User: My target is ladderlectin-like isoform X1 from Poeciliinae: MKTLTLLFCAFLALNQAAVVPERQDENLENAEVLQPEAGDAVPNEDLEVMTVQSCSWGWSLFNGRCYRYFSAYRTWAQAEKNCLTMQANLASIHSYEEYEFIHRLILDSVNSHVETWIGGTNAQESSVWLWSDGSNFLDANWCPGQPYSGNRCATMNYLVNGCWRSYPCTNTRPYVCVKRN

The starting binder is a nanobody: EVQLVESGGGLVQPGGSLRLSCAASGFTVSSYRMAWFRQAPGKEREGVSGINLRLGTTYYADSVKGRFTISSDNAKNTVYLQMNSLRPEDTAVYYCARQKRPRGEPGLESEYGYWGKGTLVTVSS

Predicted structure:
């Protein structure tokens, strides 16, 4: 079972300074057509050939999922409930590339390194970590010495490299929601 | 002295296409979130599409997904909105906007603090 969220390569290039002239736009799959030619608009006969994946206003696409950072401070459960009102969950993280994207999303949203709720919790049984969206919790990026024992919830960006810690679920933090495209 | 100047609006038949341009000065478009908003007569202004060049992401109102595409040309410091398969309900004044500094949550109109004067798009037979 697996799903793989790839491909950071194109994304990394996009986050360097210059960007994509709209040509290479970020999304090779997205639009190699975005070429503004001088003066000539291509008729849109290519239209049904490509379906562009995109996220709703305010959400950012990465590998088929849409993410959004919220700066409001909420407890873990209140944050999860807020994500649910938008048909989303607190973010689950399944690859280094997804983790790195979320790290950059947070930095872009607040221009600082901020410890942020993600969807992991062991509140039901302290030896069992679960993602709130029901996906399988397999690999984690715990900071050294983490997680602490006890029934807690996961944050990312505890240390500057973005690693995770377990944190009391009733404390408040900003958060990231994720939903399918 | 941030300035945003839209162009490319006009009258077009349903099913047609237009490309709007937003020429920016006083800042570099690749450093900020940029967006297009529109306001139809008698309605509140609404977000249409946004681009975040630092993350390389774009996003769209549900009503325009699949028909509109936002892009930029960083050498010309310009953001574009390609509008295909236009419908009468796309008739509106379209505004280009830049997010304020230092930051804010994406998706909120109140996070945009610099606005062009707008360009009118009319879709009508």
């Amino acid at each position: 079972m697996k799903t793989l969220t790839l491909l950071f390569c194109a994304f990394l290039a996009l986050n360097q300074a210059a960007v994509v002239p709209e040509r290479q736009d970020e999304n090779l799959e997205n639009a190699e057509v975005l070429q503004p030619e001088a003066g000539d608009a291509v008729p849109n006969e290519d239209l049904e050939v490509m379906t562009v994946q995109s996220c709703s206003w305010g959400w950012s696409l990465f590998n088929g999922r849409c993410y959004r950072y919220f700066s409001a401070y909420r407890t873990w459960a209140q944050a999860e409930k807020n994500c649910l009102t938008m048909q989303a969950n607190l973010a689950s993280i399944h690859s280094y590339e997804e983790y790195e994207f979320i790290h950059r999303l947070i930095l872009d949203s607040v221009n600082s390194h901020v410890e942020t709720w993600i969807g992991g919790t062991n509140a039901q049984e302290s030896s069992v970590w679960l993602w709130s969206d029901g996906s399988n919790f397999l690999d984690a990026n715990w900071c050294p010495g983490q997680p602490y024992s006890g029934n807690r919830c996961a944050t990312m960006n505890y240390l500057v490299n973005g690693c995770w810690r377990s944190y009391p679920c009733t404390n408040t933090r900003p958060y990231v929601c994720v939903k399918r495209n | 002295e941030v300035q945003l100047v839209e162009s490319g609006g006009g009258l077009v038949q349903p099913g047609g296409s237009l490309r709007l341009s937003c020429a920016a000065s006083g800042f570099t478009v690749s450093s900020y979130r940029m967006a297009w908003f529109r306001q139809a007569p008698g309605k509140e202004r609404e977000g249409v599409s946004g681009i975040n060049l630092r993350l390389g992401t774009t996003y769209y109102a549900d009503s325009v997904k699949g028909r509109f595409t936002i892009s930029s040309d960083n050498a010309k410091n310009t953001v574009y909105l390609q509008m295909n398969s236009l419908r009468p309900e796309d008739t509106a004044v379209y505004y280009c906007a830049r997010q304020k500094r230092p930051r804010g949550e994406p998706g909120l109109e109140s996070e945009y603090g610099y606005w062009g004067k707008g360009t009118l798009v009319t879709v009508s037979s």

How does it sit on the target?

Advisor: All structures and binding effects here are computed, not measured. Numbering is sequential along each chain, without an antibody scheme.

The binder's Arg33 in CDR1 and Asn52 and Arg54 in CDR2 converge on target Asp108. Target Trp57 rests against binder Ala35, Phe37 and Tyr59, and hydrogen-bonds to the backbones of binder Tyr60 and Gly107. CDR2 also covers helical target residues from Phe101 to Leu105, while CDR3 reaches target Arg68, Ser71 and Ser109 through Asn111.

User: Binder Asn52 hydrogen-bonds to target Asp108. What does N52R do?

Advisor: Predicted affinity decreases sharply, and no reliable pose emerges. Although arginine complements aspartate in charge, it may be too long for a spot already shared with other arginines. The starting design remains the baseline.

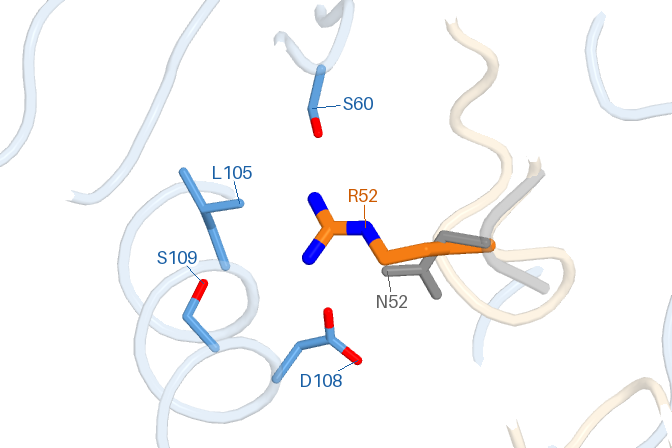
N52R is overlaid on the earlier pose, with the old side chain gray, the new one orange, and target residues including Leu105 and Asp108 blue. The close-ups each come from a single predicted structure, whose polar contacts are dashed; the text follows the consensus of the predictions, so the two can differ.

User: And L55W? Binder Leu55 lies against target Arg104, Leu105 and Asp108.

Advisor: This replacement brings a large decrease in predicted affinity. The binder cannot be placed with confidence, perhaps because the broad indole does not fit against the helix. Leucine stays.

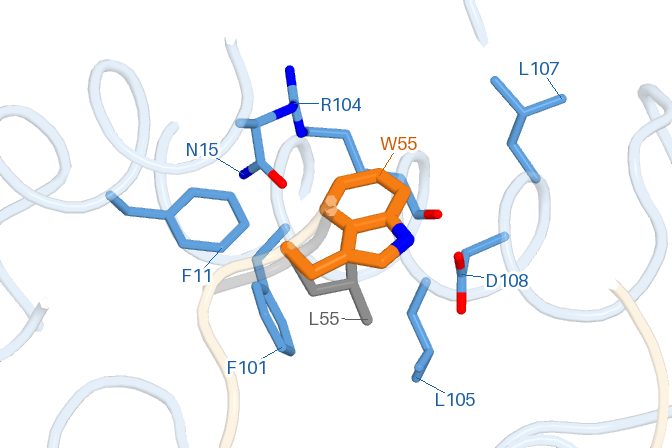
L55W is superimposed on the earlier pose near target Phe101, Arg104, Leu105 and Asp108.

User: What about R33H, where the binder's arginine forms a salt bridge with target Asp108?

Advisor: Predicted affinity increases greatly, and R33H enters the baseline. His33 hydrogen-bonds to target Asp108, and the pose shifts. Binder Arg103 now makes a salt bridge with that aspartate, while binder Glu105 gains packing against target Tyr69 and a backbone hydrogen bond with target Ser109. The shorter, mostly neutral histidine may ease crowding of positive charges and let CDR3 settle closer.

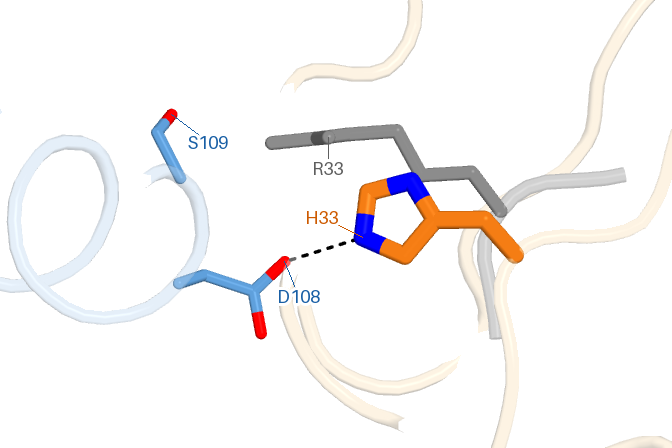
R33H is shown beside target Asp108 and Ser109.

User: Binder Pro106, in CDR3, rests on target Gly58. How does P106G fare?

Advisor: It decreases predicted affinity, so proline is retained. Glycine only grazes target Trp57, and the repositioned binder loses the salt bridge from its Arg103 to target Asp108 and the backbone bond from its Glu105 to target Ser109. Proline's rigidity may support this particular loop arrangement.

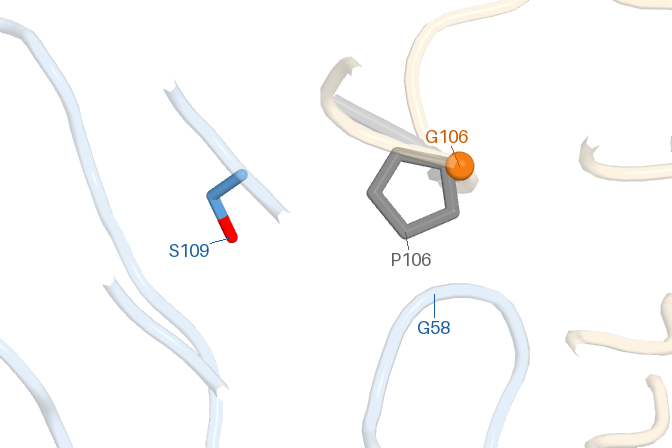
P106G appears with target Gly58 and Ser109.

User: Binder Arg103 touches target Leu107, bridges to Asp108 and hydrogen-bonds to Asn111. What happens with R103Y?

Advisor: Predicted affinity increases, making R33H+R103Y the baseline. In an adjusted pose, the tyrosine lies against target Val110 and Asn111, and the backbone bond to target Ser109 passes from binder Glu105 to Gly104. An aromatic face at the helix end plausibly more than repays the lost salt bridge.

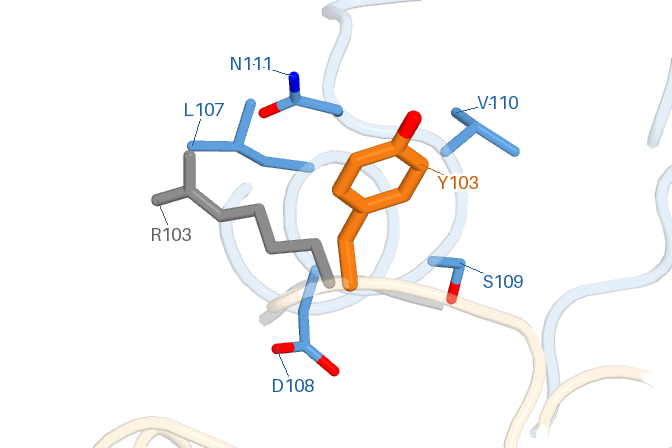
R103Y is shown along target Leu107 through Asn111, with the old binder overlaid on the new pose.

User: Suppose binder Leu55, against target Arg104, Leu105 and Asp108, takes the replacement L55S?

Advisor: A steep decrease in predicted affinity follows, with no dependable pose, so the baseline holds. Serine offers little nonpolar surface. Together with the tryptophan result, this suggests the helix suits a medium-sized hydrophobic side chain.

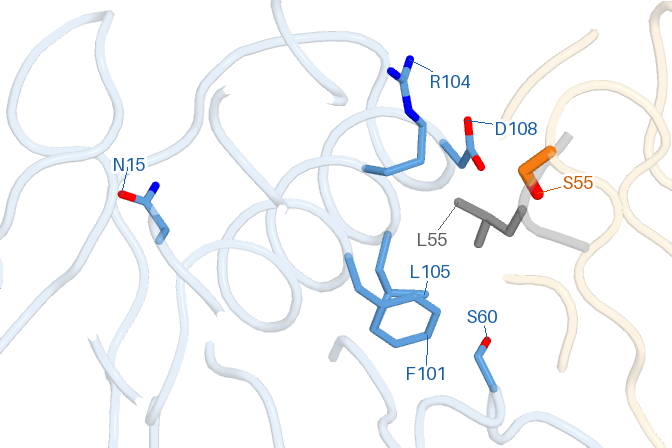
L55S is drawn with target Phe101, Arg104, Leu105 and Asp108.

User: Binder Glu105 contacts target Tyr69 and hydrogen-bonds to the backbone and side chain of Ser71. What does E105I give?

Advisor: Predicted affinity decreases markedly, and glutamate is kept. The binder moves, leaving isoleucine without a lasting target contact. The likely cost is the hydrogen bonding, which a hydrocarbon side chain cannot supply.

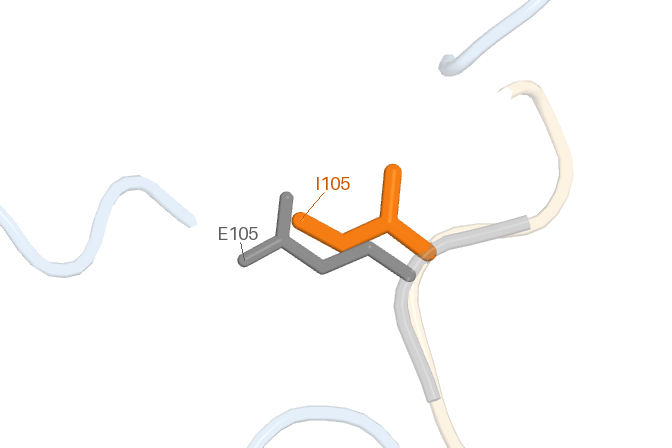
E105I is shown with the old binder superimposed on the new pose and no target residue near enough to draw.

User: How about R54K? Binder Arg54 has a salt bridge with target Asp108.

Advisor: This step greatly decreases predicted affinity and leaves the pose uncertain, so arginine stays. Lysine preserves the charge, which suggests that arginine's reach or its flat, hydrogen-bonding guanidinium group matters too.

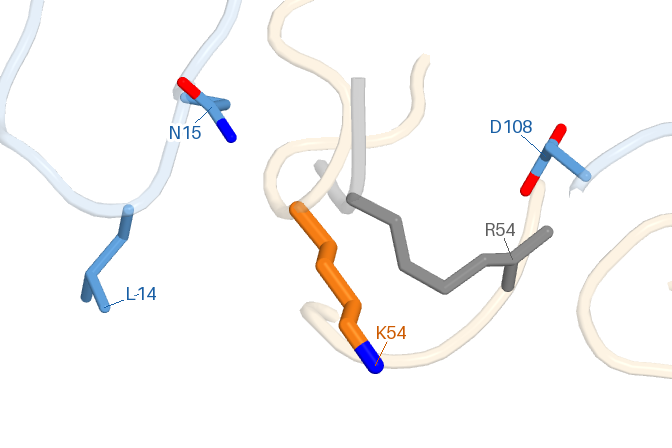
R54K is overlaid on the earlier pose with target Leu14, Asn15 and Asp108.

User: Binder Gly56, in CDR2, has no consistent target contact. What comes of G56S?

Advisor: Predicted affinity is essentially unchanged, and the baseline keeps glycine. Serine finds no steady partner either. The pose shifts and binder Thr57 leaves target Phe101, apparently at little net cost.

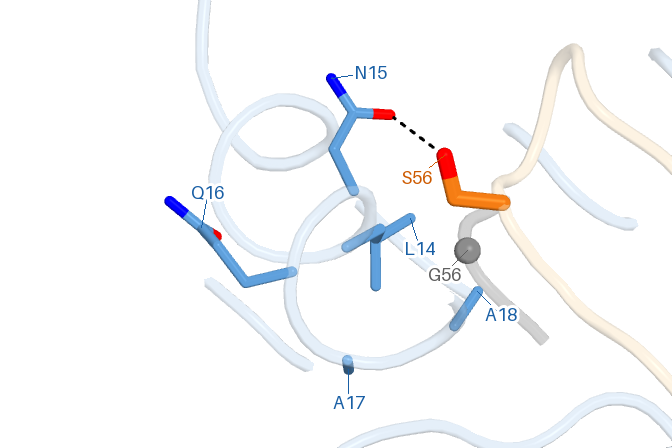
G56S appears with target Leu14 through Ala18.

User: And P102N, where the binder's CDR3 proline just brushes target Asp108?

Advisor: Predicted affinity stays about level, so the replacement is not carried forward. Despite a shift in pose, asparagine makes similarly faint contact with that aspartate. Neither side chain seems to contribute much directly.

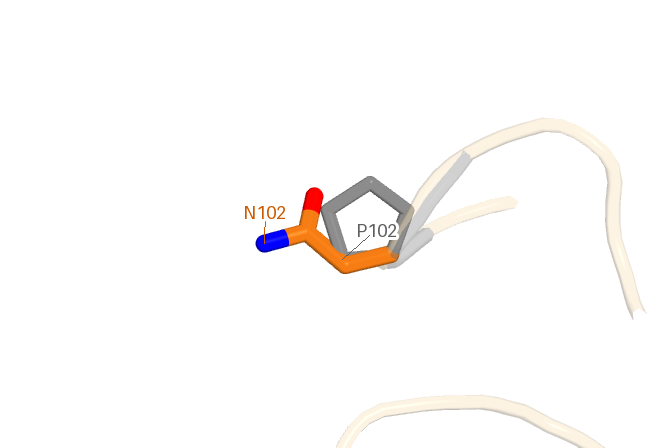
P102N is drawn with the old binder fitted onto the new pose and no target residue in range.

User: Binder Tyr103 sits against target Val110 and Asn111. What is the effect of Y103L?

Advisor: There is a large decrease in predicted affinity, and tyrosine remains. No trustworthy pose is available to explain it, but hydrophobicity alone appears insufficient. Tyrosine and arginine both offer more reach and a flat group with polar atoms.

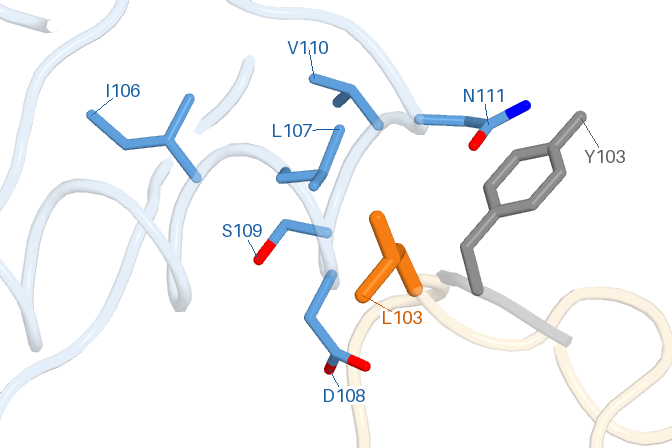
Y103L is placed on the earlier pose beside target Ile106 through Asn111.

User: What about T57Y? Binder Thr57 nestles against target Ser60 and Phe101.

Advisor: Predicted affinity decreases strongly, leaving the baseline as it is. Tyrosine touches and hydrogen-bonds to target Ser60 but no longer packs against Phe101. The pose changes, and binder Glu105 loses its bond to the backbone of target Ser71. Accommodating the ring probably disturbs contacts elsewhere.

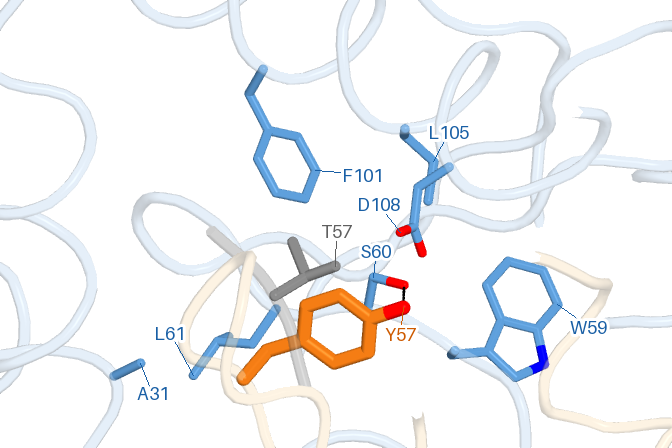
T57Y is shown among target Trp59, Ser60, Leu61 and Phe101.

User: Binder Pro106 still rests on target Gly58. What does P106G do with Tyr103 present?

Advisor: This time predicted affinity hardly changes, though the baseline keeps proline. The binder shifts, and glycine again only skims target Trp57. The salt bridge and backbone bond lost in the earlier P106G step are already absent from this baseline, which may explain the milder result.

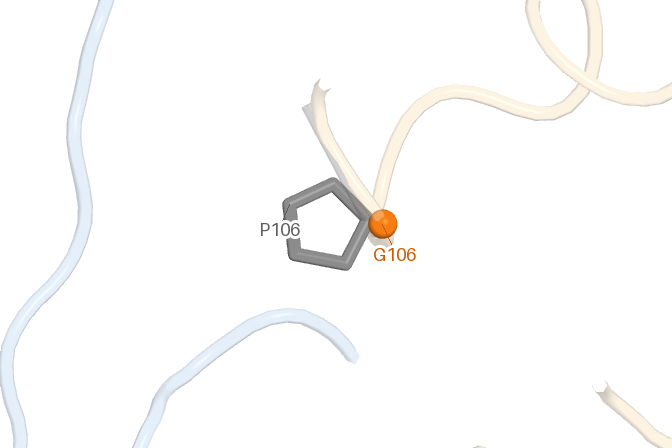
P106G appears with the old binder overlaid on the new pose and no target residue close enough to show.

User: How does G56I fare, given that binder Gly56 has no steady partner on the target?

Advisor: Predicted affinity decreases, so glycine stays. Isoleucine makes no stable target contact. In the altered pose, binder Thr57 gains a hydrogen bond to the backbone of target Leu61 and loses target Phe101. G56S loses that packing too, so the contacts do not explain the difference. A bulky, branched residue may strain the loop.

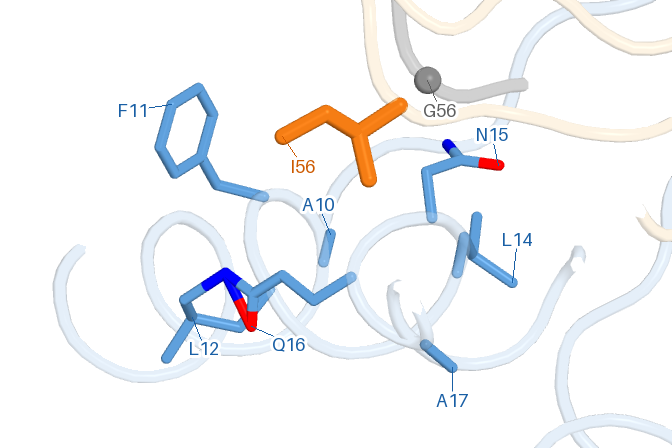
G56I is drawn with target residues including Phe11, Leu14 and Asn15.

User: Binder Gly104 makes backbone-to-backbone hydrogen bonds with target Asp108 and Ser109. What follows from G104Q?

Advisor: The replacement sharply decreases predicted affinity and is dropped. No convincing pose results. Glycine's small size and conformational freedom probably allow the close approach these bonds need.

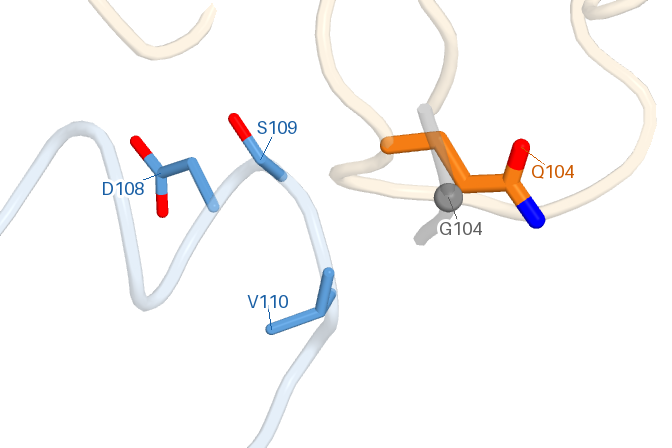
G104Q is superimposed on the earlier pose near target Asp108, Ser109 and Val110.

User: Which design is best overall?

Advisor: R33H+R103Y has a confidently modelled interface and a large increase in predicted affinity over the start. Its sequence is: EVQLVESGGGLVQPGGSLRLSCAASGFTVSSYHMAWFRQAPGKEREGVSGINLRLGTTYYADSVKGRFTISSDNAKNTVYLQMNSLRPEDTAVYYCARQKRPYGEPGLESEYGYWGKGTLVTVSS

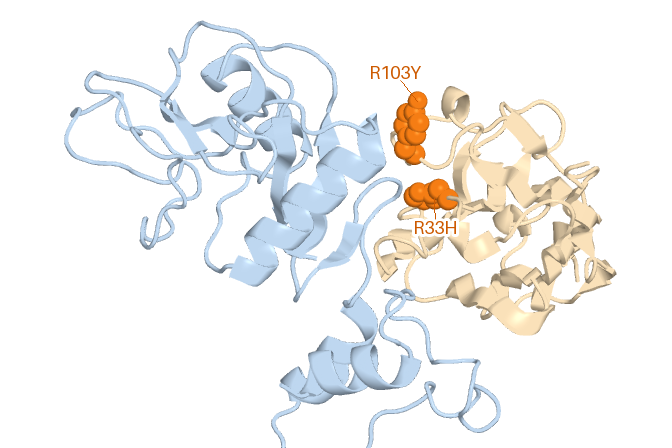
The whole complex shows the target in pale blue and the binder in pale orange, with the R33H and R103Y side chains as orange spheres.

User: What does this target want from a binder?

Advisor: Around target Asp108, the predictions favor binder Asn52 and Arg54, with histidine over arginine at binder position 33. Along the same helix, they favor a medium hydrophobic Leu55 and a compact Thr57 on the binder. In CDR3, they favor Tyr103 against target Val110 and Asn111, Gly104 for backbone bonding, and Glu105 to accept hydrogen bonds from target Ser71. Binder Ala35, Phe37, Tyr59, Tyr60 and Gly107 continue to hold target Trp57, though no step tests them.

The predictions argue against arginine at binder position 52, lysine at 54, much larger or smaller residues at 55, bulk at 56, 57 or 104, and aliphatic replacements at 103 or 105. Binder position 102 tolerates asparagine, while tolerance for glycine at 106 depends on the surrounding loop.